# Reading a minibinder's interface with an IrrE N-terminal-like protein

The binder covers a mixed surface on its target, an IrrE N-terminal-like domain-containing protein from Bifidobacterium. Strands supply hydrophobic side chains and a lysine, a helical segment presents an arginine and a leucine, and loops make up the rest.

Target sequence: MSRITIDVLEQQAEAMGLKVLESDIPGTTCGLYCDRLRTIWLADWLNDRQRLCTLCHELVHAKYRDLGCGTRFGVKCERRARRETASTLISPVEFAMAEELWDGDAWHMAAELGVTMQVLTDYRQILKDDFLRNAHDSSVGRLAG

The starting design is a 63-residue minibinder with three helices: SEELRRDLLGMSREQREMVYALGFKEYESFVRETAGLSPEERRRKIEEMEAFLRVLAEMLREQ

Predicted starting complex, target first:
């Protein structure tokens, strides 16, 4: 299976009519999306792994035309962006192989998968949420007897 | 202008500060990058950028 590359994400941005700029963003912020300007800014100090994950994240905001993660819907928009980024960049097959190879060691798995620790953490949260939902649904179905 | 302010209220103050700094810093590059557009399209894009930065500056001063 082919991993998603920075070139693929840049092509997606172009197809959506977005500008992607590398800039000296104040502080420690990795990326920023402004829907009004149709612009993604990536911090110019990002390494390749960080750039891939950050661009994917900002493209999710662009897909949903997010106005900003301010006071109104910021937490939900950011959670959605984190979860969709993780689902996009990590395949279930590659995850299973990395987990077996490294005995679940997150640091080595993130390196193996080519993603940041945050993206790997977000992927594991998706799996955890799915497990808990399926366990709940199964329990409810069995209680009918 | 009021529609623009409404859109910008969706950003946090921190986000507005960052977008203002980035937009202001890149203004001359923006003008150069649009040189290949028709004169009318270029003027529209420059005017939109100038209005955007002006409204951001006003909102940041009010807060």
């Amino acid at each position: 299976m082919s991993r998603i590359t920075i070139d693929v994400l840049e092509q997606q941005a172009e197809a959506m009519g977005l500008k992607v700029l590398e800039s000296d963003i104040p502080g420690t912020t990795c990326g920023l999306y402004c829907d009004r300007l149709r612009t993604i800014w990536l911090a110019d100090w990002l390494n390749d792994r960080q750039r891939l994950c950050t661009l994917c994240h900002e493209l999710v905001h662009a897909k949903y035309r997010d106005l900003g993660c301010g006071t109104r819907f910021g937490v939900k928009c950011e959670r959605r962006a984190r979860r969709e980024t993780a689902s996009t960049l990590i395949s279930p097959v590659e995850f299973a192989m990395a987990e077996e190879l490294w005995d679940g060691d997150a640091w080595h798995m993130a390196a193996e998968l080519g993603v940041t620790m945050q993206v790997l953490t977000d992927y594991r949260q998706i799996l955890k949420d799915d497990f808990l939902r399926n366990a709940h649904d199964s329990s409810v179905g069995r209680l009918a007897g | 202008s009021e529609e623009l302010r409404r859109d910008l209220l969706g950003m946090s103050r921190e986000q507005r500060e960052m977008v203002y700094a980035l937009g202001f810093k890149e203004y001359e590059s923006f003008v150069r990058e649009t040189a290949g557009l028709s004169p009318e399209e270029r003027r529209r894009k420059i005017e939109e950028m100038e209005a955007f930065l002006r409204v951001l500056a006003e909102m940041l001063r009010e807060q």

Every structure and every verdict on binding here comes from prediction, not measurement. Each round mutates the best design so far, called the reference, and compares the variant with it.

## 1. M18T and L22I

In binder helix 2, M18 rests against target T29 and L32, and L22 against target W41. Do M18T and L22I leave the target more firmly bound?

No, less firmly in the prediction, and no reliable pose emerges. Both new side chains branch near the backbone, which may weaken the helix or its packing, but their effects cannot be separated. The starting design remains the reference.

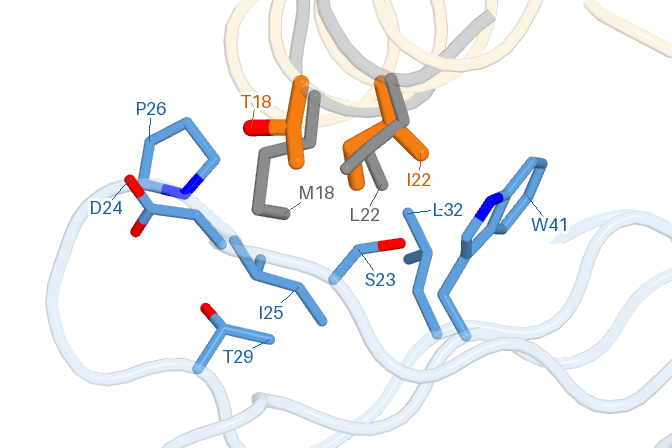
M18T and L22I overlaid on the earlier pose near target T29, L32 and W41, with old side chains gray, new ones orange and target residues blue. The close-ups each come from a single predicted structure, whose polar contacts are dashed; the text counts only contacts that most of the models share.

## 2. D7A and E33D

D7 in binder helix 1 forms a salt bridge with target R36, while E33 in helix 2 grazes target K19. Would a variant with D7A and E33D bind less well?

Yes, it is predicted to bind less well and is dropped. Its placement is uncertain. Losing the salt bridge is a plausible cause, though the shorter acid at position 33 could contribute.

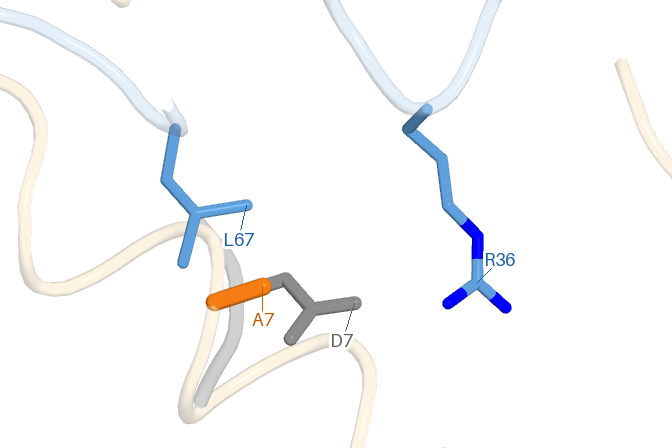
D7A overlaid on the earlier pose near target R36 and L67.

## 3. Q15Y

Q15 in binder helix 2 lightly touches target loop residues C69 and G70. Were the binder to carry Q15Y, how would it fare?

Likely worse than the reference, which stands. There is no dependable pose to inspect, but a rigid ring may fit poorly beside this loop.

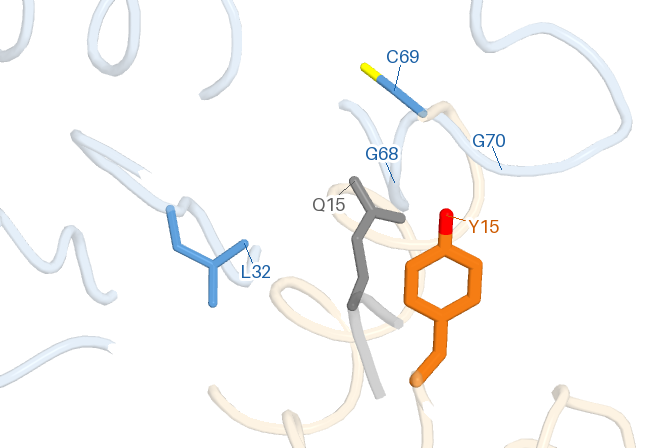
Q15Y overlaid on the earlier pose near target L32, C69 and G70.

## 4. Q15M and F52Y

Binder Q15 skims the target loop, while F52 in helix 3 lies against target C34, R36 and L37. What happens to binding with Q15M and F52Y?

It likely goes down, so neither is kept. The complex is not modelled with confidence. Tyrosine may put a hydroxyl where nonpolar contact is preferred, or the lost amide at position 15 may matter.

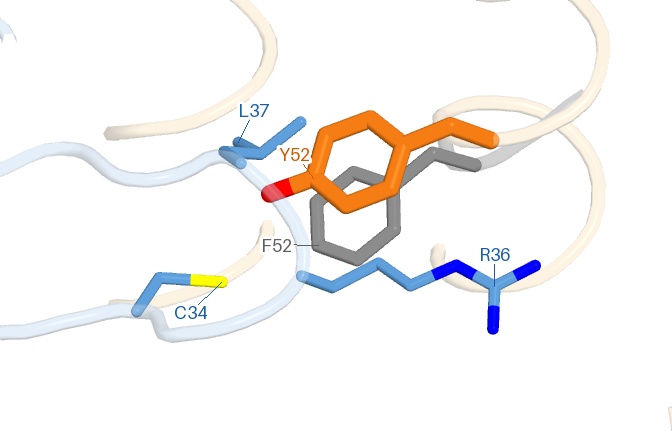
F52Y overlaid on the earlier pose near target C34, R36 and L37.

## 5. D7A

This round changes only binder D7, the partner of target R36. Is binding increased, decreased or unchanged by D7A?

Decreased, by prediction, and the reference holds. Although no clear pose results, alanine cannot pair with arginine, which suggests that the salt bridge helps anchor helix 1.

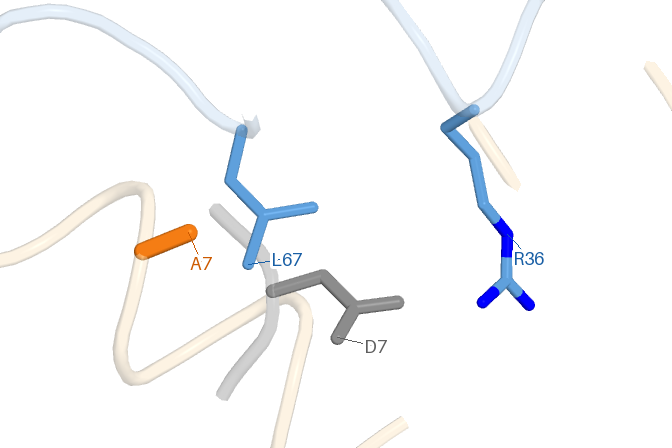
D7A overlaid on the earlier pose beside target R36 and L67.

## 6. F52N

Binder F52 covers target C34, R36 and L37. Does F52N make a better or a worse binder?

A worse one, as computed, so it is set aside. Its position on the target is unresolved, but a small polar amide is probably a poor partner for leucine and the hydrocarbon stem of arginine.

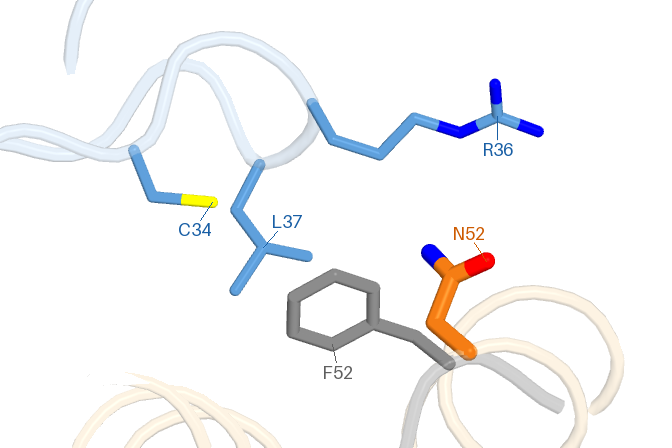
F52N overlaid on the earlier pose near target C34, R36 and L37.

## 7. L4Q

L4 in binder helix 1 leans on target R36. Does L4Q leave the target more firmly held?

No, the predicted hold is weaker, and leucine stays. With no trustworthy pose, the reason is tentative: glutamine may cover the arginine's stem less well than a nonpolar side chain does.

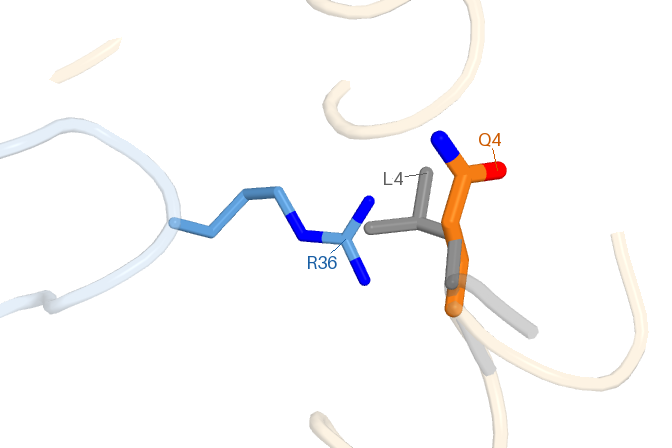
L4Q beside target R36.

## 8. G10A

G10 in binder helix 1 makes only glancing contact with target G68 and G70. Would the G10A variant bind less well?

No, it is predicted to bind far better and becomes the reference. A10 packs against target L67, and binder D7 now reaches L67 too. The methyl group probably adds hydrophobic contact while steadying the helix, since alanine favors helices much more than glycine does.

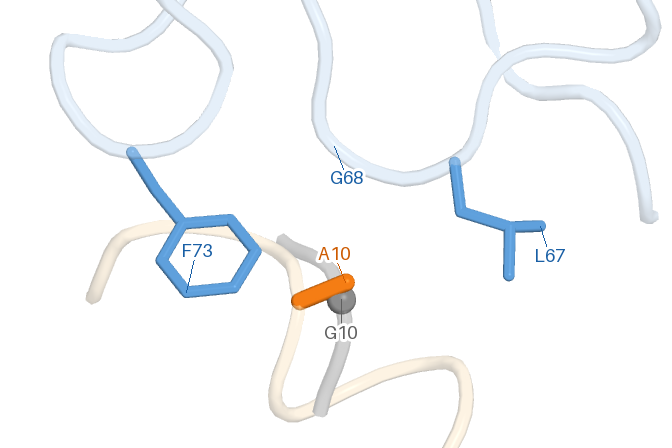
G10A near target L67, G68 and F73.

## 9. M49Y

M49 in binder helix 3 sits against target L37. How would the binder fare with M49Y?

Likely far better than the reference, so Y49 is carried forward with A10. Its partner is still target L37, so the contacts alone do not explain the gain. A broad, rigid ring may cover that leucine better than flexible methionine.

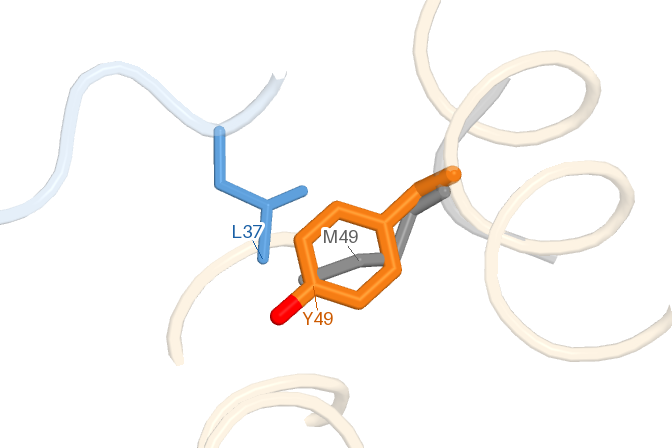
M49Y beside target L37.

## 10. A10F

Binder A10 touches target L67 and shares a backbone hydrogen bond with target G70. What happens to binding with A10F?

It likely stays put, and alanine is retained. F10 still meets L67, but the hydrogen bond disappears, as does the packing of binder Q15 on target C69. Any benefit from the larger side chain may be offset by these losses.

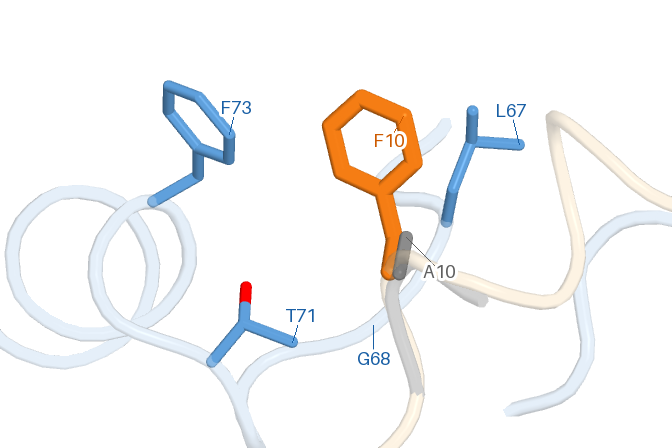
A10F near target L67, G68, T71 and F73.

## 11. Q15F and L22I

Binder Q15 now rests on target C69 and hydrogen-bonds to its backbone, while binder L22 contacts target W41. Do Q15F and L22I increase binding, decrease it or leave it unchanged?

They decrease predicted binding sharply, and both are dropped. F15 trades C69 for target L32, and I22 touches target I25, P26 and W41. Binder V19 shifts from target L32 and C34 to W41, while binder E26 leaves target L21 to hydrogen-bond with S23 and W41. Helix 2 seems to settle less favorably despite its new contacts, but neither mutation can be blamed alone.

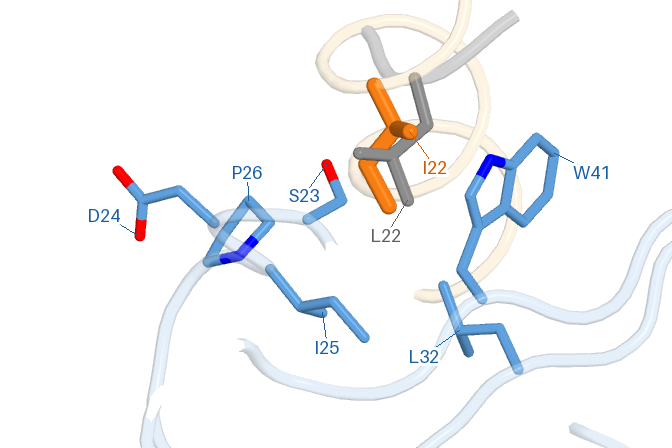
L22I near target I25, P26 and W41.

## 12. E26D

E26 in binder helix 2 lies against L21 on a target strand. Does E26D give a better or a worse binder?

A far worse one, by prediction, so glutamate stays. No convincing pose is found. Since the charge is unchanged, aspartate's shorter reach or lower helix preference is the likelier cause.

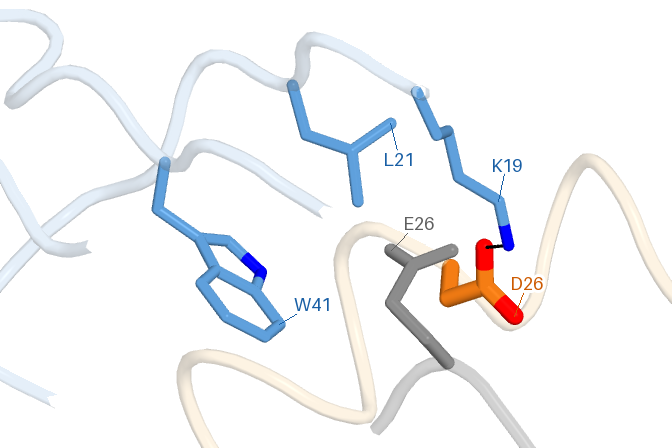
E26D near target K19, L21 and W41.

## 13. L9S and F52V

L9 in binder helix 1 brushes target T71, and binder F52 spans target C34, R36 and L37. Is the target bound more firmly with L9S and F52V?

Yes, more firmly in the model, and this variant becomes the reference. S9 has no lasting target contact, and V52 keeps only L37. Binder V19 gains target W41, and binder E26 packs against target K19 and forms a salt bridge with it, while binder Q15 loses its packing on target C69. The smaller valine may let helix 2 sit better on the strands, although this round cannot divide the credit.

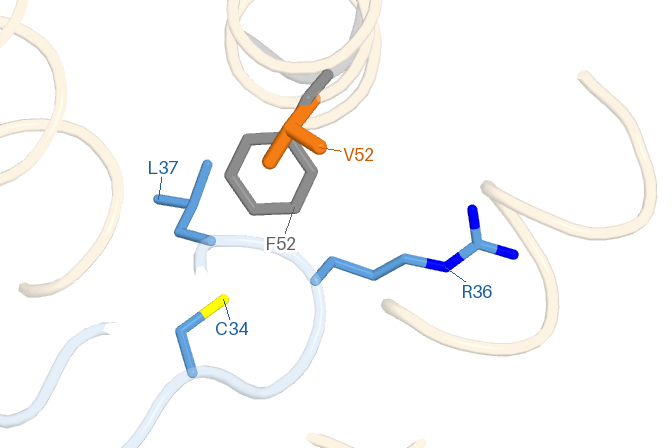
F52V near target C34, R36 and L37.

## 14. Y49M

Binder Y49 covers target L37. Would Y49M, which restores the starting residue, bind less well?

Yes, it is expected to bind far less well, so tyrosine remains. M49 hardly reaches L37, and binder E26 no longer packs against target K19. This supports the idea that the ring provides coverage that methionine cannot.

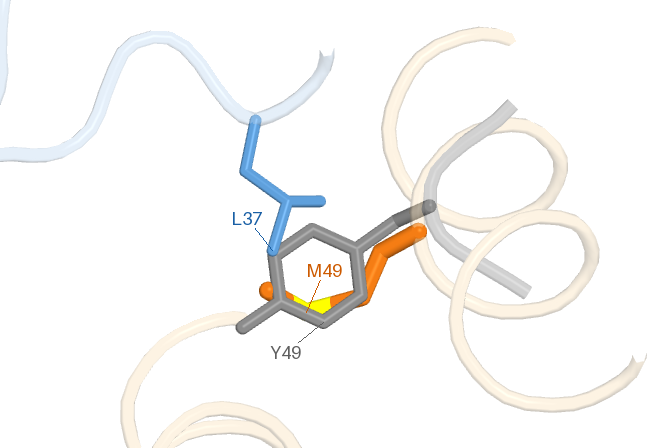
Y49M beside target L37.

## 15. D7G

Binder D7 pairs with target R36 and also touches target L67. How would a binder carrying D7G fare?

Likely worse than the reference, which is kept. G7 makes no stable contact with the target. As with alanine, the missing salt bridge is the probable cost, and glycine may also loosen the helix.

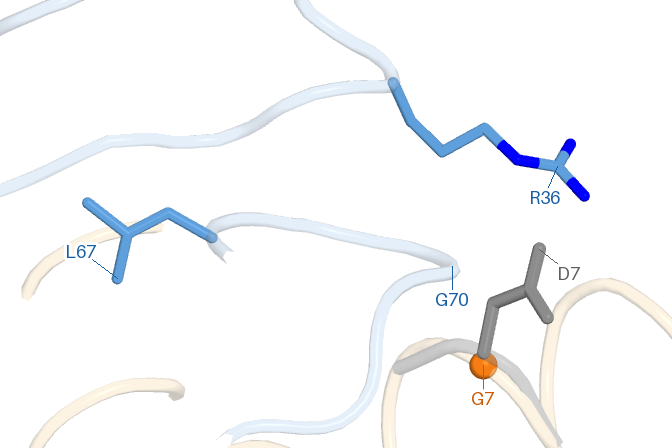
D7G near target R36, L67 and G70.

## 16. V52F

Binder V52 contacts only target L37. What happens to binding when V52F restores the ring while S9 stays?

It likely goes down, and valine is retained. F52 regains target C34 and R36, and binder Q15 meets target G68 and C69. However, binder V19 loses target W41, and binder E26 loses its packing and salt bridge with target K19. This isolates a benefit from valine, perhaps because the bulkier ring draws the binder away from the strands.

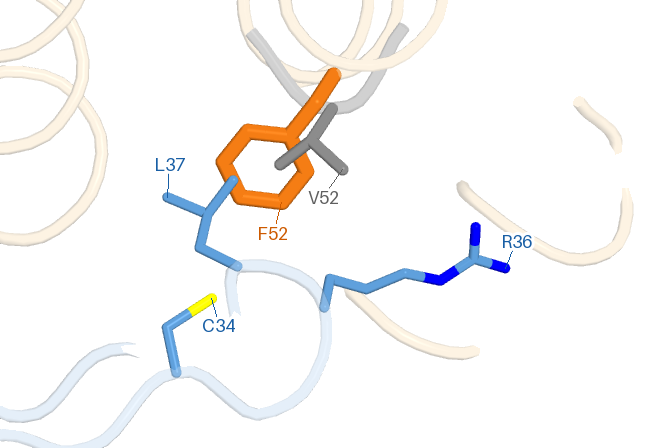
V52F near target C34, R36 and L37.

## 17. Q15R

In the present reference, binder Q15 only skims target L32, C69 and G70. Is binding increased, decreased or unchanged by Q15R?

Essentially unchanged, as computed, so the reference stands. R15 lies against L32 and hydrogen-bonds to the backbone of target G31. The cost of ordering and partly burying a long, charged side chain may cancel these gains.

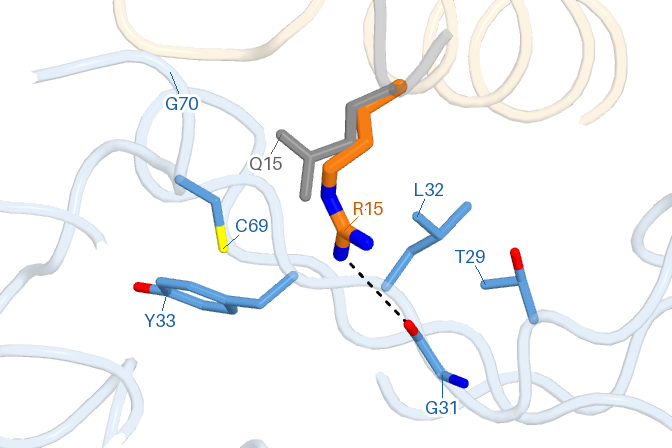
Q15R near target G31, L32, C69 and G70.

## 18. L4F

Binder L4 rests on target R36. Does L4F turn this into a better or a worse binder?

A worse one, in the prediction, and it is not kept. F4 still contacts R36, binder E3 adds packing and a salt bridge there, and binder V52 touches it too. These contacts do not explain the decline, though the ring may simply fit less well than leucine.

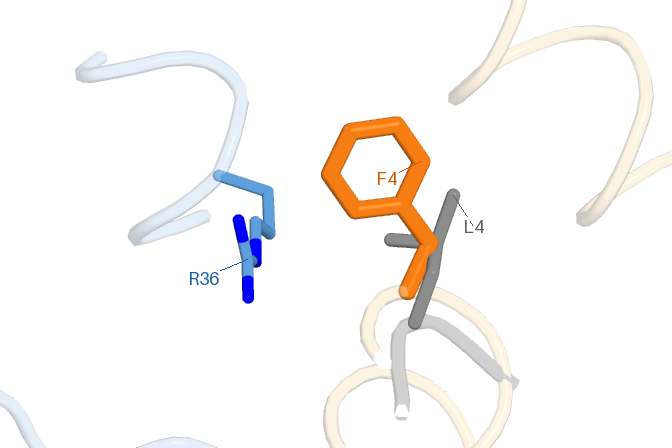
L4F beside target R36.

## 19. M18Q

Binder M18 nestles among target P26, T29 and L32. Does M18Q leave the target more firmly bound?

No, about as firmly by prediction, and methionine stays. Q18 packs against target I25 and P26 and hydrogen-bonds to T29 and the P26 backbone. Binder L22 gains target I25, while binder E26 exchanges target K19 for W41. The new hydrogen bonds and packing appear to balance what is lost.

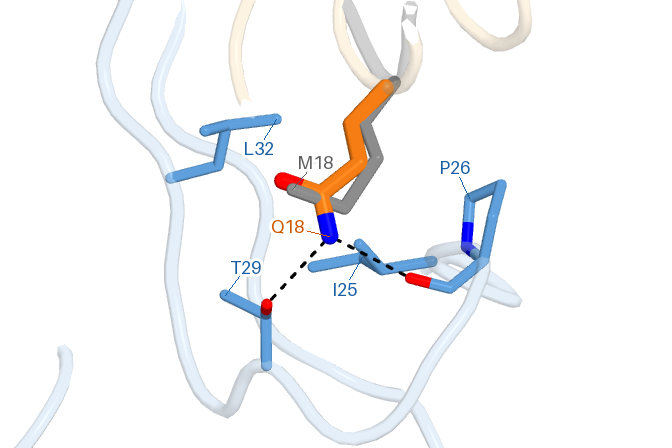
M18Q near target I25, P26, T29 and L32.

## What the target wants from a binder

The best design comes from round 13. It carries L9S, G10A, M49Y and F52V, has a confidently modelled interface, and is predicted to bind far better than the start.

Final sequence: SEELRRDLSAMSREQREMVYALGFKEYESFVRETAGLSPEERRRKIEEYEAVLRVLAEMLREQ

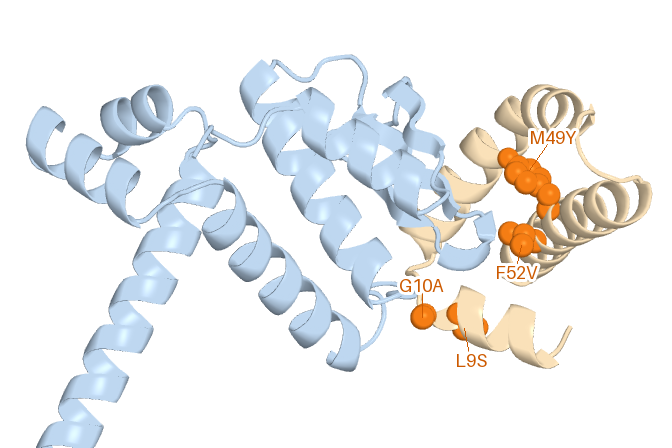
The final complex, with the target pale blue, the binder pale orange and side chains that differ from the start as orange spheres.

In binder helix 1, the predictions favor leucine at 4 and aspartate at 7, both engaging target R36. Position 10 benefits from a side chain against target L67, and alanine is enough. S9 has no demonstrated benefit of its own.

In helix 2, binder M18, V19 and L22 cover the patch around target L32, C34 and W41, while binder E26 and E33 pair with target K19. Glutamine is tolerated at 18, as is arginine at 15.

In helix 3, the predictions favor tyrosine at 49 and the small, nonpolar valine at 52, both against target L37.

They disfavor glutamine or phenylalanine at 4, losing the acid at 7, glycine at 10, tyrosine at 15, a shorter acid at 26, methionine at 49, and asparagine or phenylalanine at 52. Isoleucine at 22 is suspect, though it appears only alongside other mutations. Extra contacts alone are a poor guide to predicted binding, because a gain at one position often comes with a loss elsewhere.